Q: A tryptophan sits among the helices of this site on a bacterial virulence RhuM family protein. What are the sequences of that target and of the 66-residue minibinder facing it?

Target: MVQNKLHHAVTGMTAPELIAARADATQPNMGLTTWKGGAVQRADVTVAKNYLHEDEISELNRIVVMFLDYAEDQSRRKQAIHLADWARKLDEFLRFNERAVLPDAGRVSRDDADDKAHAEFERFAQHRRELAEAQGEADNLKALEDLAKERPKRKRRKPKDES

Starting binder: MEDDASEDIIEETRRIQRRVRRMAREAIRAAEESDDGSEEARQLAIQYASLFAMISELVSGSKKRR

In silico complex, binder last:
Amino acid sequence: MVQNKLHHAVTGMTAPELIAARADATQPNMGLTTWKGGAVQRADVTVAKNYLHEDEISELNRIVVMFLDYAEDQSRRKQAIHLADWARKLDEFLRFNERAVLPDAGRVSRDDADDKAHAEFERFAQHRRELAEAQGEADNLKALEDLAKERPKRKRRKPKDES
Amino acid sequence: MEDDASEDIIEETRRIQRRVRRMAREAIRAAEESDDGSEEARQLAIQYASLFAMISELVSGSKKRR
Repeated sequence: MVQNKLHHAVTGMTAPELIAARADATQPNMGLTTWKGGAVQRADVTVAKNYLHEDEISELNRIVVMFLDYAEDQSRRKQAIHLADWARKLDEFLRFNERAVLPDAGRVSRDDADDKAHAEFERFAQHRRELAEAQGEADNLKALEDLAKERPKRKRRKPKDES
Repeated sequence: MEDDASEDIIEETRRIQRRVRRMAREAIRAAEESDDGSEEARQLAIQYASLFAMISELVSGSKKRR
């Protein structure tokens, strides 16, 4: 709920919509801009924040800092604000700051977004595996070529043969 | 290859993460140490801790390299 509102304020899309729109097996790193570790893994592709561009991350951070200041003040004042009320307060905060407010649950379910992301990942991983196999064959050929060049010299053809 | 803007965003994100984790810890401690014995005060502290934990998950794990 809060996550979808914040993603929508920054990108115009809910978290599932963001995943569905940006997960793409034909793109570098499947359209992800951030992930844990080295290579993109299946677990990374269903995390919406991993598809945010740098300017969107910067914008999200600004919104979060402003909202945290408000929440911290309310906490120090012991204001009785229930978790459900925070969703409404976030909408009011976003509207006051002239940001887009999520009008409903969005057009893409979490399950549909995850399914698409996993399908794209399977295509991406297959392509990545095919490239690795091709590179491994090239490396093997080069290693064999290097070994052939390192074969004991048949120095018999050098000037030393005549002497 | 990274530019200064990317490094600034990463450091800002880490700063926000540290802040939110601190706020969550303080809320949890307040819930555990409710001296007035009020169940309402303890439940309020738990709700703030839940909010801060939720925001922490939103910000955490943003790592583009390294």

A: Bear in mind that every structure and binding effect here is computed, not measured, and may be mistaken.

Q: Suppose someone swapped in S6→Y on the binder's first helix. Would that be an upgrade for binding?

A: No, a predicted downgrade. S6 hydrogen bonds to target E54. The tyrosine variant has no reliable placement on the target, so its contacts can't explain the loss. Serine stays.

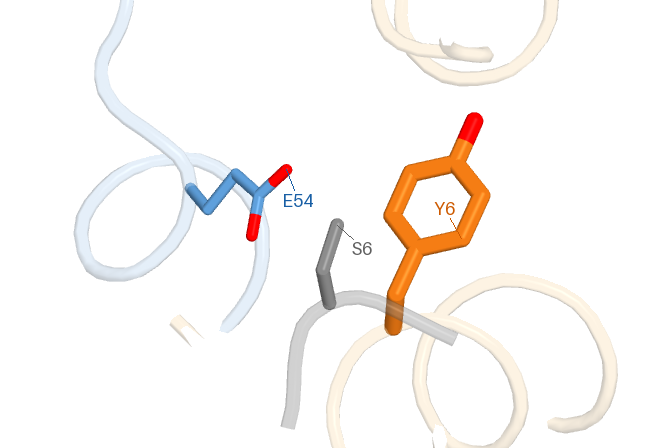
S6→Y beside target E54, with the old side chain gray, the new one orange and target residues blue. In every panel, a dashed line is a polar contact in that particular model; the text follows the consensus of the predictions, so the two can differ.

Q: Does E12→Y/L51→I weaken binding?

A: Yes, it is predicted to. Binder E12, on the first helix, rests against target N61, while L51, on the second, meets target L83 and W86. How the variant docks is uncertain, and neither mutation can be blamed alone. Both are dropped.

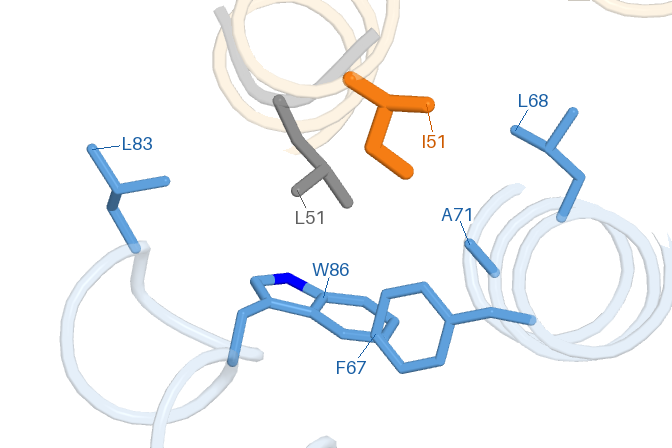
L51→I overlaid on the earlier pose, near target F67, L83 and W86.

Q: Would L58→Y disrupt binding to the target?

A: No, modelled binding looks undisturbed. On the second helix, L58 nestles against target Q3, L6 and L60. Tyrosine keeps those partners and reaches H7 too. There seems to be room for a ring but no reward, so leucine remains.

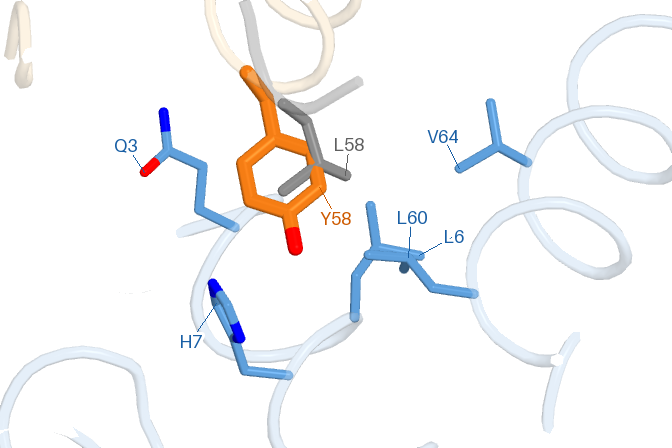
L58→Y among target Q3, L6, H7 and L60.

Q: Is this binder improved by F52→I?

A: It appears not; predicted binding hardly changes. This second-helix phenylalanine only grazes target L68 and A71, and isoleucine grazes just L68. Nearby, binder Y48 and L51 gain packing, while V20 leaves target L68 and Y48 loses its hydrogen bonds to the target backbone. These shifts may cancel, and F52 is kept.

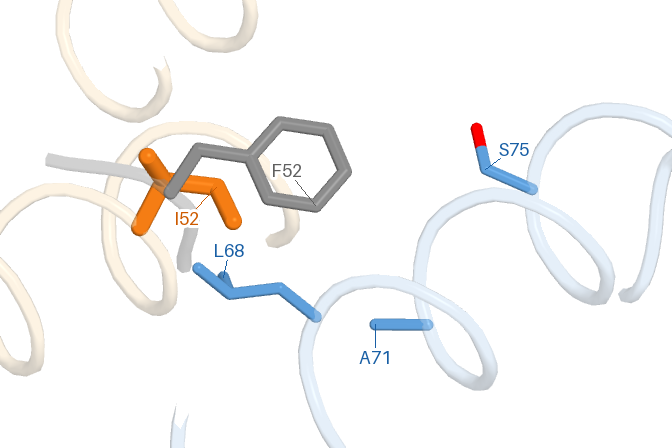
F52→I near target L68, A71 and S75.

Q: Say we engineered I16→L into the binder. Gain, loss, or no real change in binding?

A: A predicted loss. I16 lies on the first helix against target N61 and V65, and the leucine variant finds no dependable pose. Leucine is the same size but branches farther from the backbone, so shape may matter here. Isoleucine stays.

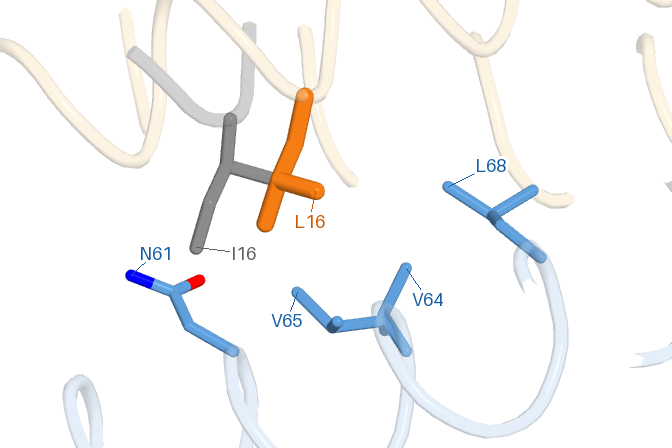
I16→L facing target N61, V64, V65 and L68.

Q: Is binding to the target diminished in the T13→I variant?

A: Yes, greatly diminished in the prediction. T13, a turn earlier on that helix, hydrogen bonds to target N61. The variant's position is unresolved, but isoleucine has no hydroxyl and would plausibly leave the asparagine's amide without a partner. Threonine is retained.

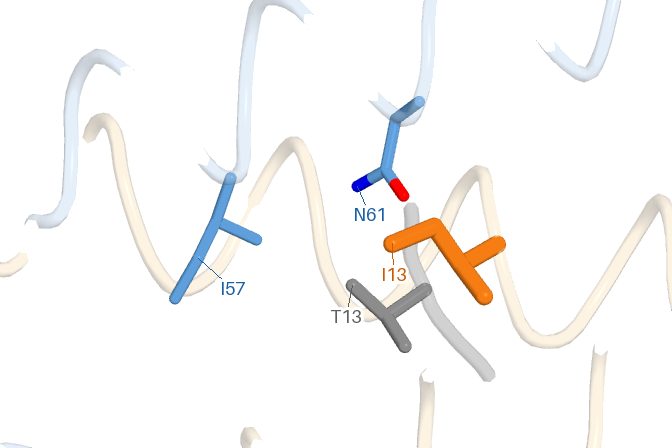
T13→I overlaid on the earlier pose, beside target I57 and N61.

Q: Suppose someone swapped in K63→R in the binder's tail. Would that be an upgrade?

A: No, more of a wash, as modelled. K63 makes a backbone-to-backbone hydrogen bond with target W35, whereas arginine holds no lasting contact. That bond seems dispensable, and the mutation isn't adopted.

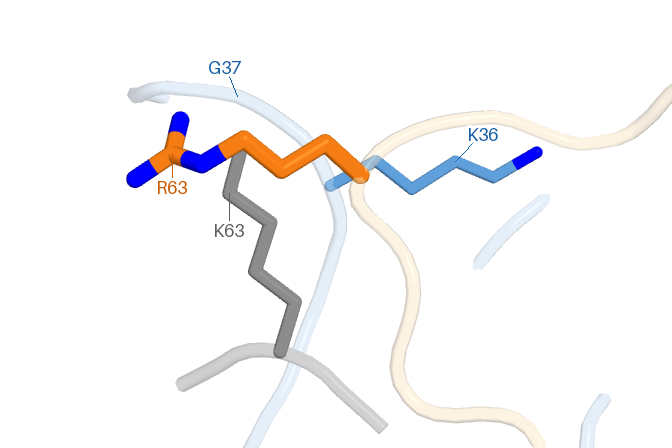
K63→R near target K36 and G37, with the old binder overlaid on the new pose.

Q: Does S6→F weaken binding?

A: No, predicted binding looks unaffected. Phenylalanine trades the hydrogen bond with target E54 for packing against T34, E54 and I57, and binder I9 gains a backbone hydrogen bond to target N61. Since this ring is tolerated, bulk alone can't explain tyrosine's setback; its hydroxyl may fit poorly. S6 stays.

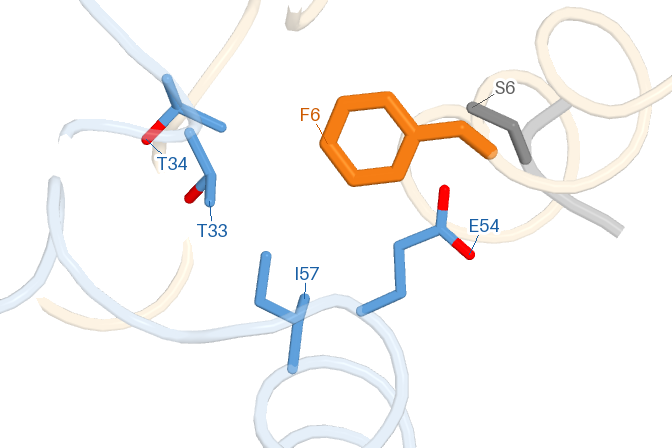
S6→F beside target T34, E54 and I57.

Q: Would M23→L disrupt binding to the target?

A: No, it is predicted to enhance binding. On the first helix, M23 touches target L68 and E72. Leucine touches only E72, and binder R22 now sits near the like-charged target R76. Those contacts don't explain a gain, though leucine's lower flexibility and liking for helices might. This becomes the best design so far.

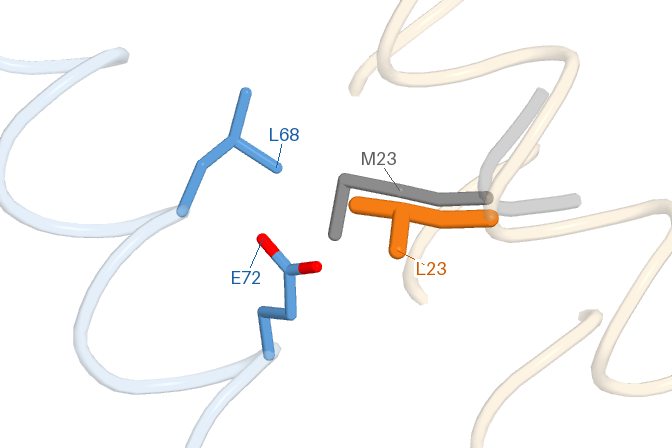
M23→L next to target L68 and E72.

Q: Is this binder improved by Q47→D?

A: It appears so in the predictions. Q47, on the second helix, leans on target H82 and hydrogen bonds to the backbone of L83. Aspartate keeps both interactions, adds a hydrogen bond to H82 and packs against L83, as binder M54 now does too. A short carboxylate probably suits the histidine and the neighboring backbone amide. D47 joins L23 in the best design so far.

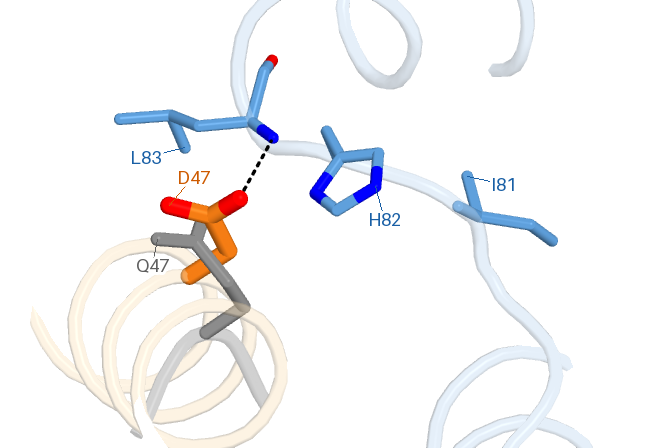
Q47→D beside target I81, H82 and L83.

Q: Say we engineered L51→I/G61→K into that design. Gain, loss, or no real change?

A: A large predicted loss. Isoleucine adds target L83 to leucine's contact with W86. In the tail, G61 skims target V47 and K49, while lysine settles on nothing. Binder E57 gains a backbone hydrogen bond to target K49, but S50 and F52 lose their packing on target L83 and S75. L51→I has now featured in two losses, which is suspicious, but never alone, and losing glycine's flexibility could also matter. Neither is kept.

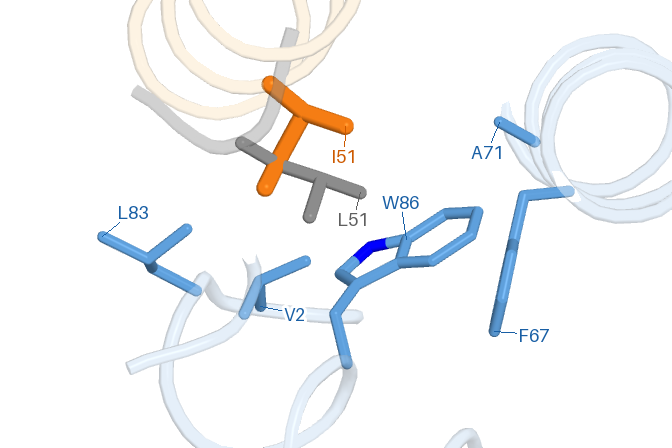
L51→I among target V2, F67, L83 and W86.

Q: Is binding to the target diminished in the R65→P variant?

A: No, it is computed to be undiminished. This tail arginine only brushes target A43, and proline has no stable partner, though binder M54 picks up target V2. The position seems to contribute little, and R65 stays.

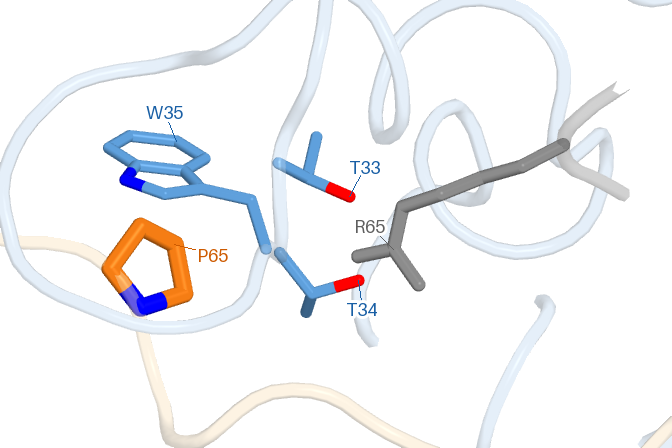
R65→P near target T33, T34 and W35, with the old binder overlaid on the new pose.

Q: Suppose someone swapped in K64→Q. Would that be an upgrade?

A: No, a predicted wash. In the best design so far this tail lysine has no persistent contact, and glutamine makes none either. Its charge appears unimportant, and the design is unchanged.

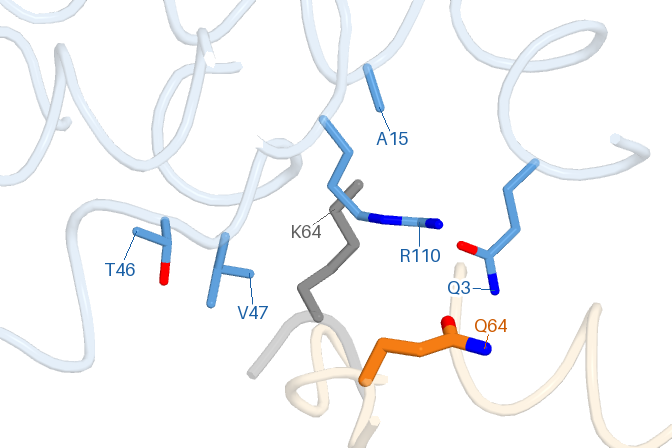
K64→Q with target Q3, A15, T46, V47 and R110.

Q: Does K63→F/R66→M weaken binding?

A: No, modelled binding looks unaffected. Neither original tail residue holds the target at this stage. F63 settles onto target T34 and I57, while M66 stays free. Binder V59 gains packing on target V64, and S60 a backbone hydrogen bond to target K49. Pinning a flexible tail may cost as much as it earns, and the pair is set aside.

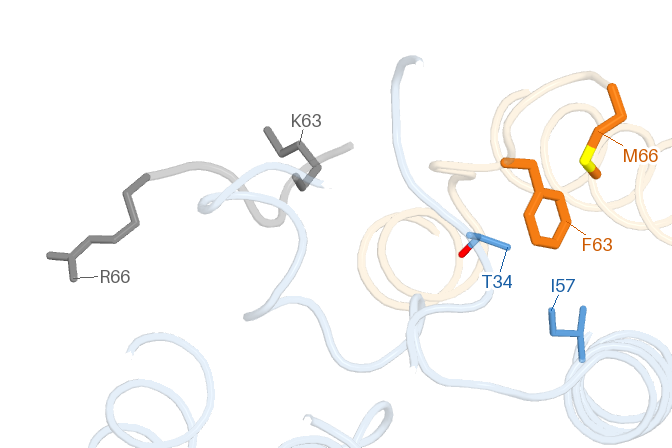
K63→F/R66→M with target T34 and I57, the old binder overlaid on the new pose.

Q: Would Y48→F disrupt binding to the target?

A: Yes, predicted binding suffers. From the second helix, Y48 hydrogen bonds to the backbone of target Q74 and Q79 and lies against Q74, S75 and W86. Phenylalanine retains only the S75 and W86 packing. Binder F52 also loses target S75, and new contacts from M54 and V59 don't compensate. A wholly nonpolar side chain may be a poor match beside that backbone. Y48 stays.

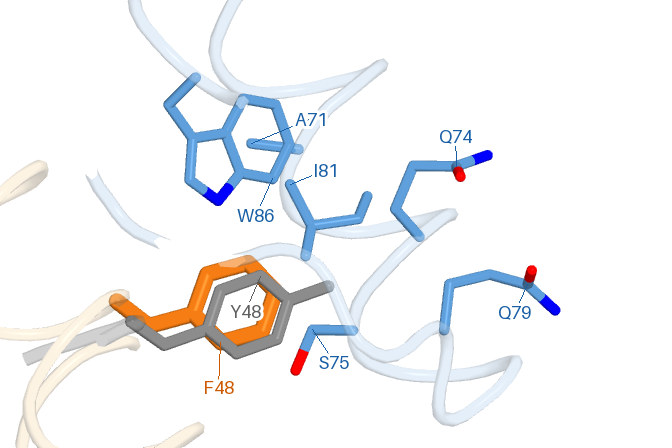
Y48→F among target Q74, S75, Q79 and W86.

Q: Is this binder improved by K64→R?

A: It appears not; the prediction stays level. Lysine is unengaged and arginine only just reaches target W35. As with glutamine, this tail position seems indifferent, so lysine remains.

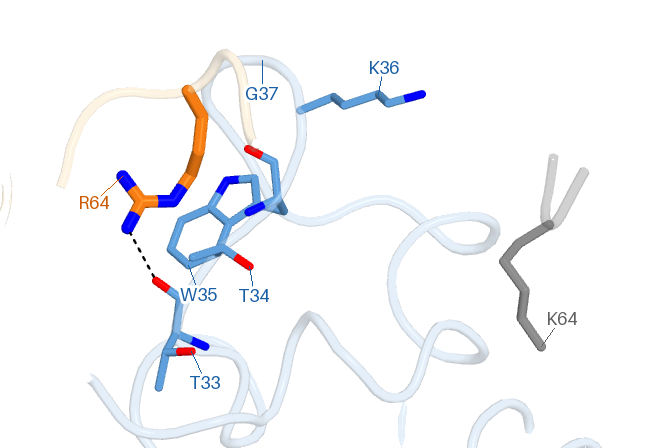
K64→R near target T34, W35 and K36, with the old binder overlaid on the new pose.

Q: Say we engineered L44→A/Y48→R into the second helix. Gain, loss, or no real change?

A: A predicted gain. L44 spreads over target K78, Q79, A80 and H82, whereas alanine touches only A80. R48 keeps just W86, giving up tyrosine's backbone hydrogen bonds, so those aren't essential. Binder E40, Q43 and L51 gain target A80, H82 and V2 respectively. Binder F52 and I55 lose target S75 and L68, and R22 moves clear of target R76.

Perhaps the smaller alanine lets the helix reseat, while arginine lies against the tryptophan and, unlike phenylalanine, still offers a polar tip. Neither mutation can take the credit alone, and both enter the best design so far.

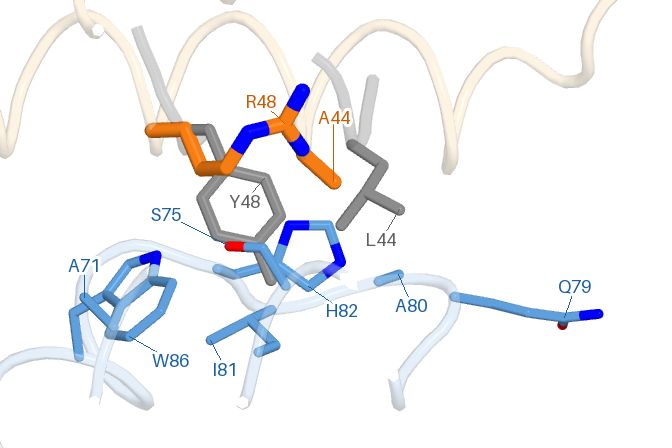
L44→A/Y48→R beside target Q79, A80, H82 and W86.

Q: Is binding to the target diminished in the E26→R variant?

A: No, it is predicted to be undiminished, though no better. E26, on the first helix, has no regular partner. Arginine forms a salt bridge with target E72, while binder M54 loses target M1. Binder R19 already pairs with E72, so a second bridge may add little. E26 stays.

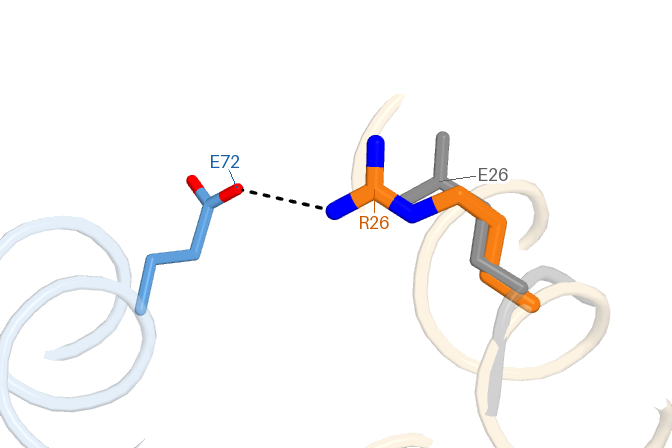
E26→R beside target E72.

Q: Which design comes out best overall?

A: The one carrying M23→L/L44→A/Q47→D/Y48→R. It is predicted to bind far better than the start, with a confidently modelled interface.

Final binder: MEDDASEDIIEETRRIQRRVRRLAREAIRAAEESDDGSEEARQAAIDRASLFAMISELVSGSKKRR

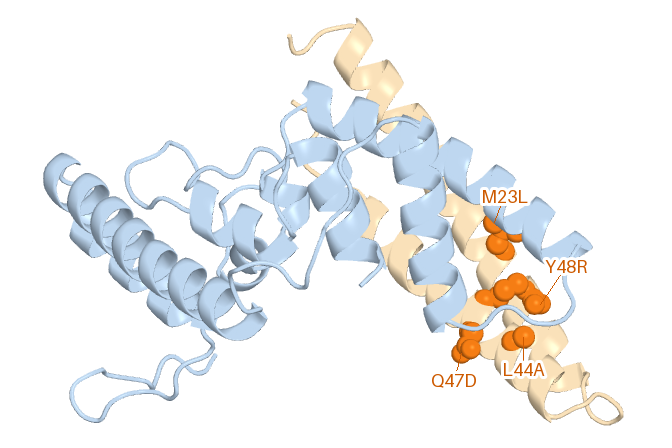
The final complex, with the target pale blue, the binder pale orange and the mutated side chains as orange spheres.

Q: What does this target want from a binder?

A: On the first helix, the predictions favor a hydrogen-bonding threonine at 13 for target N61, isoleucine at 16 against N61 and V65, and leucine at 23 beside E72. Binder R19 bridges target D69 and E72, though it is never varied.

On the second helix, they favor aspartate at 47 for target H82 and the L83 backbone, and alanine at 44 together with arginine at 48, which meets W86. Nonpolar binder residues L51, M54, I55 and L58 cover the patch formed by target V2, L6, L60, F67, L83 and W86.

They argue against tyrosine at 6, isoleucine at 13, leucine at 16 and phenylalanine at 48, and for caution with isoleucine at 51, which loses in both of its pairings. Extra contacts at 26, 58 or in the tail bring no predicted benefit.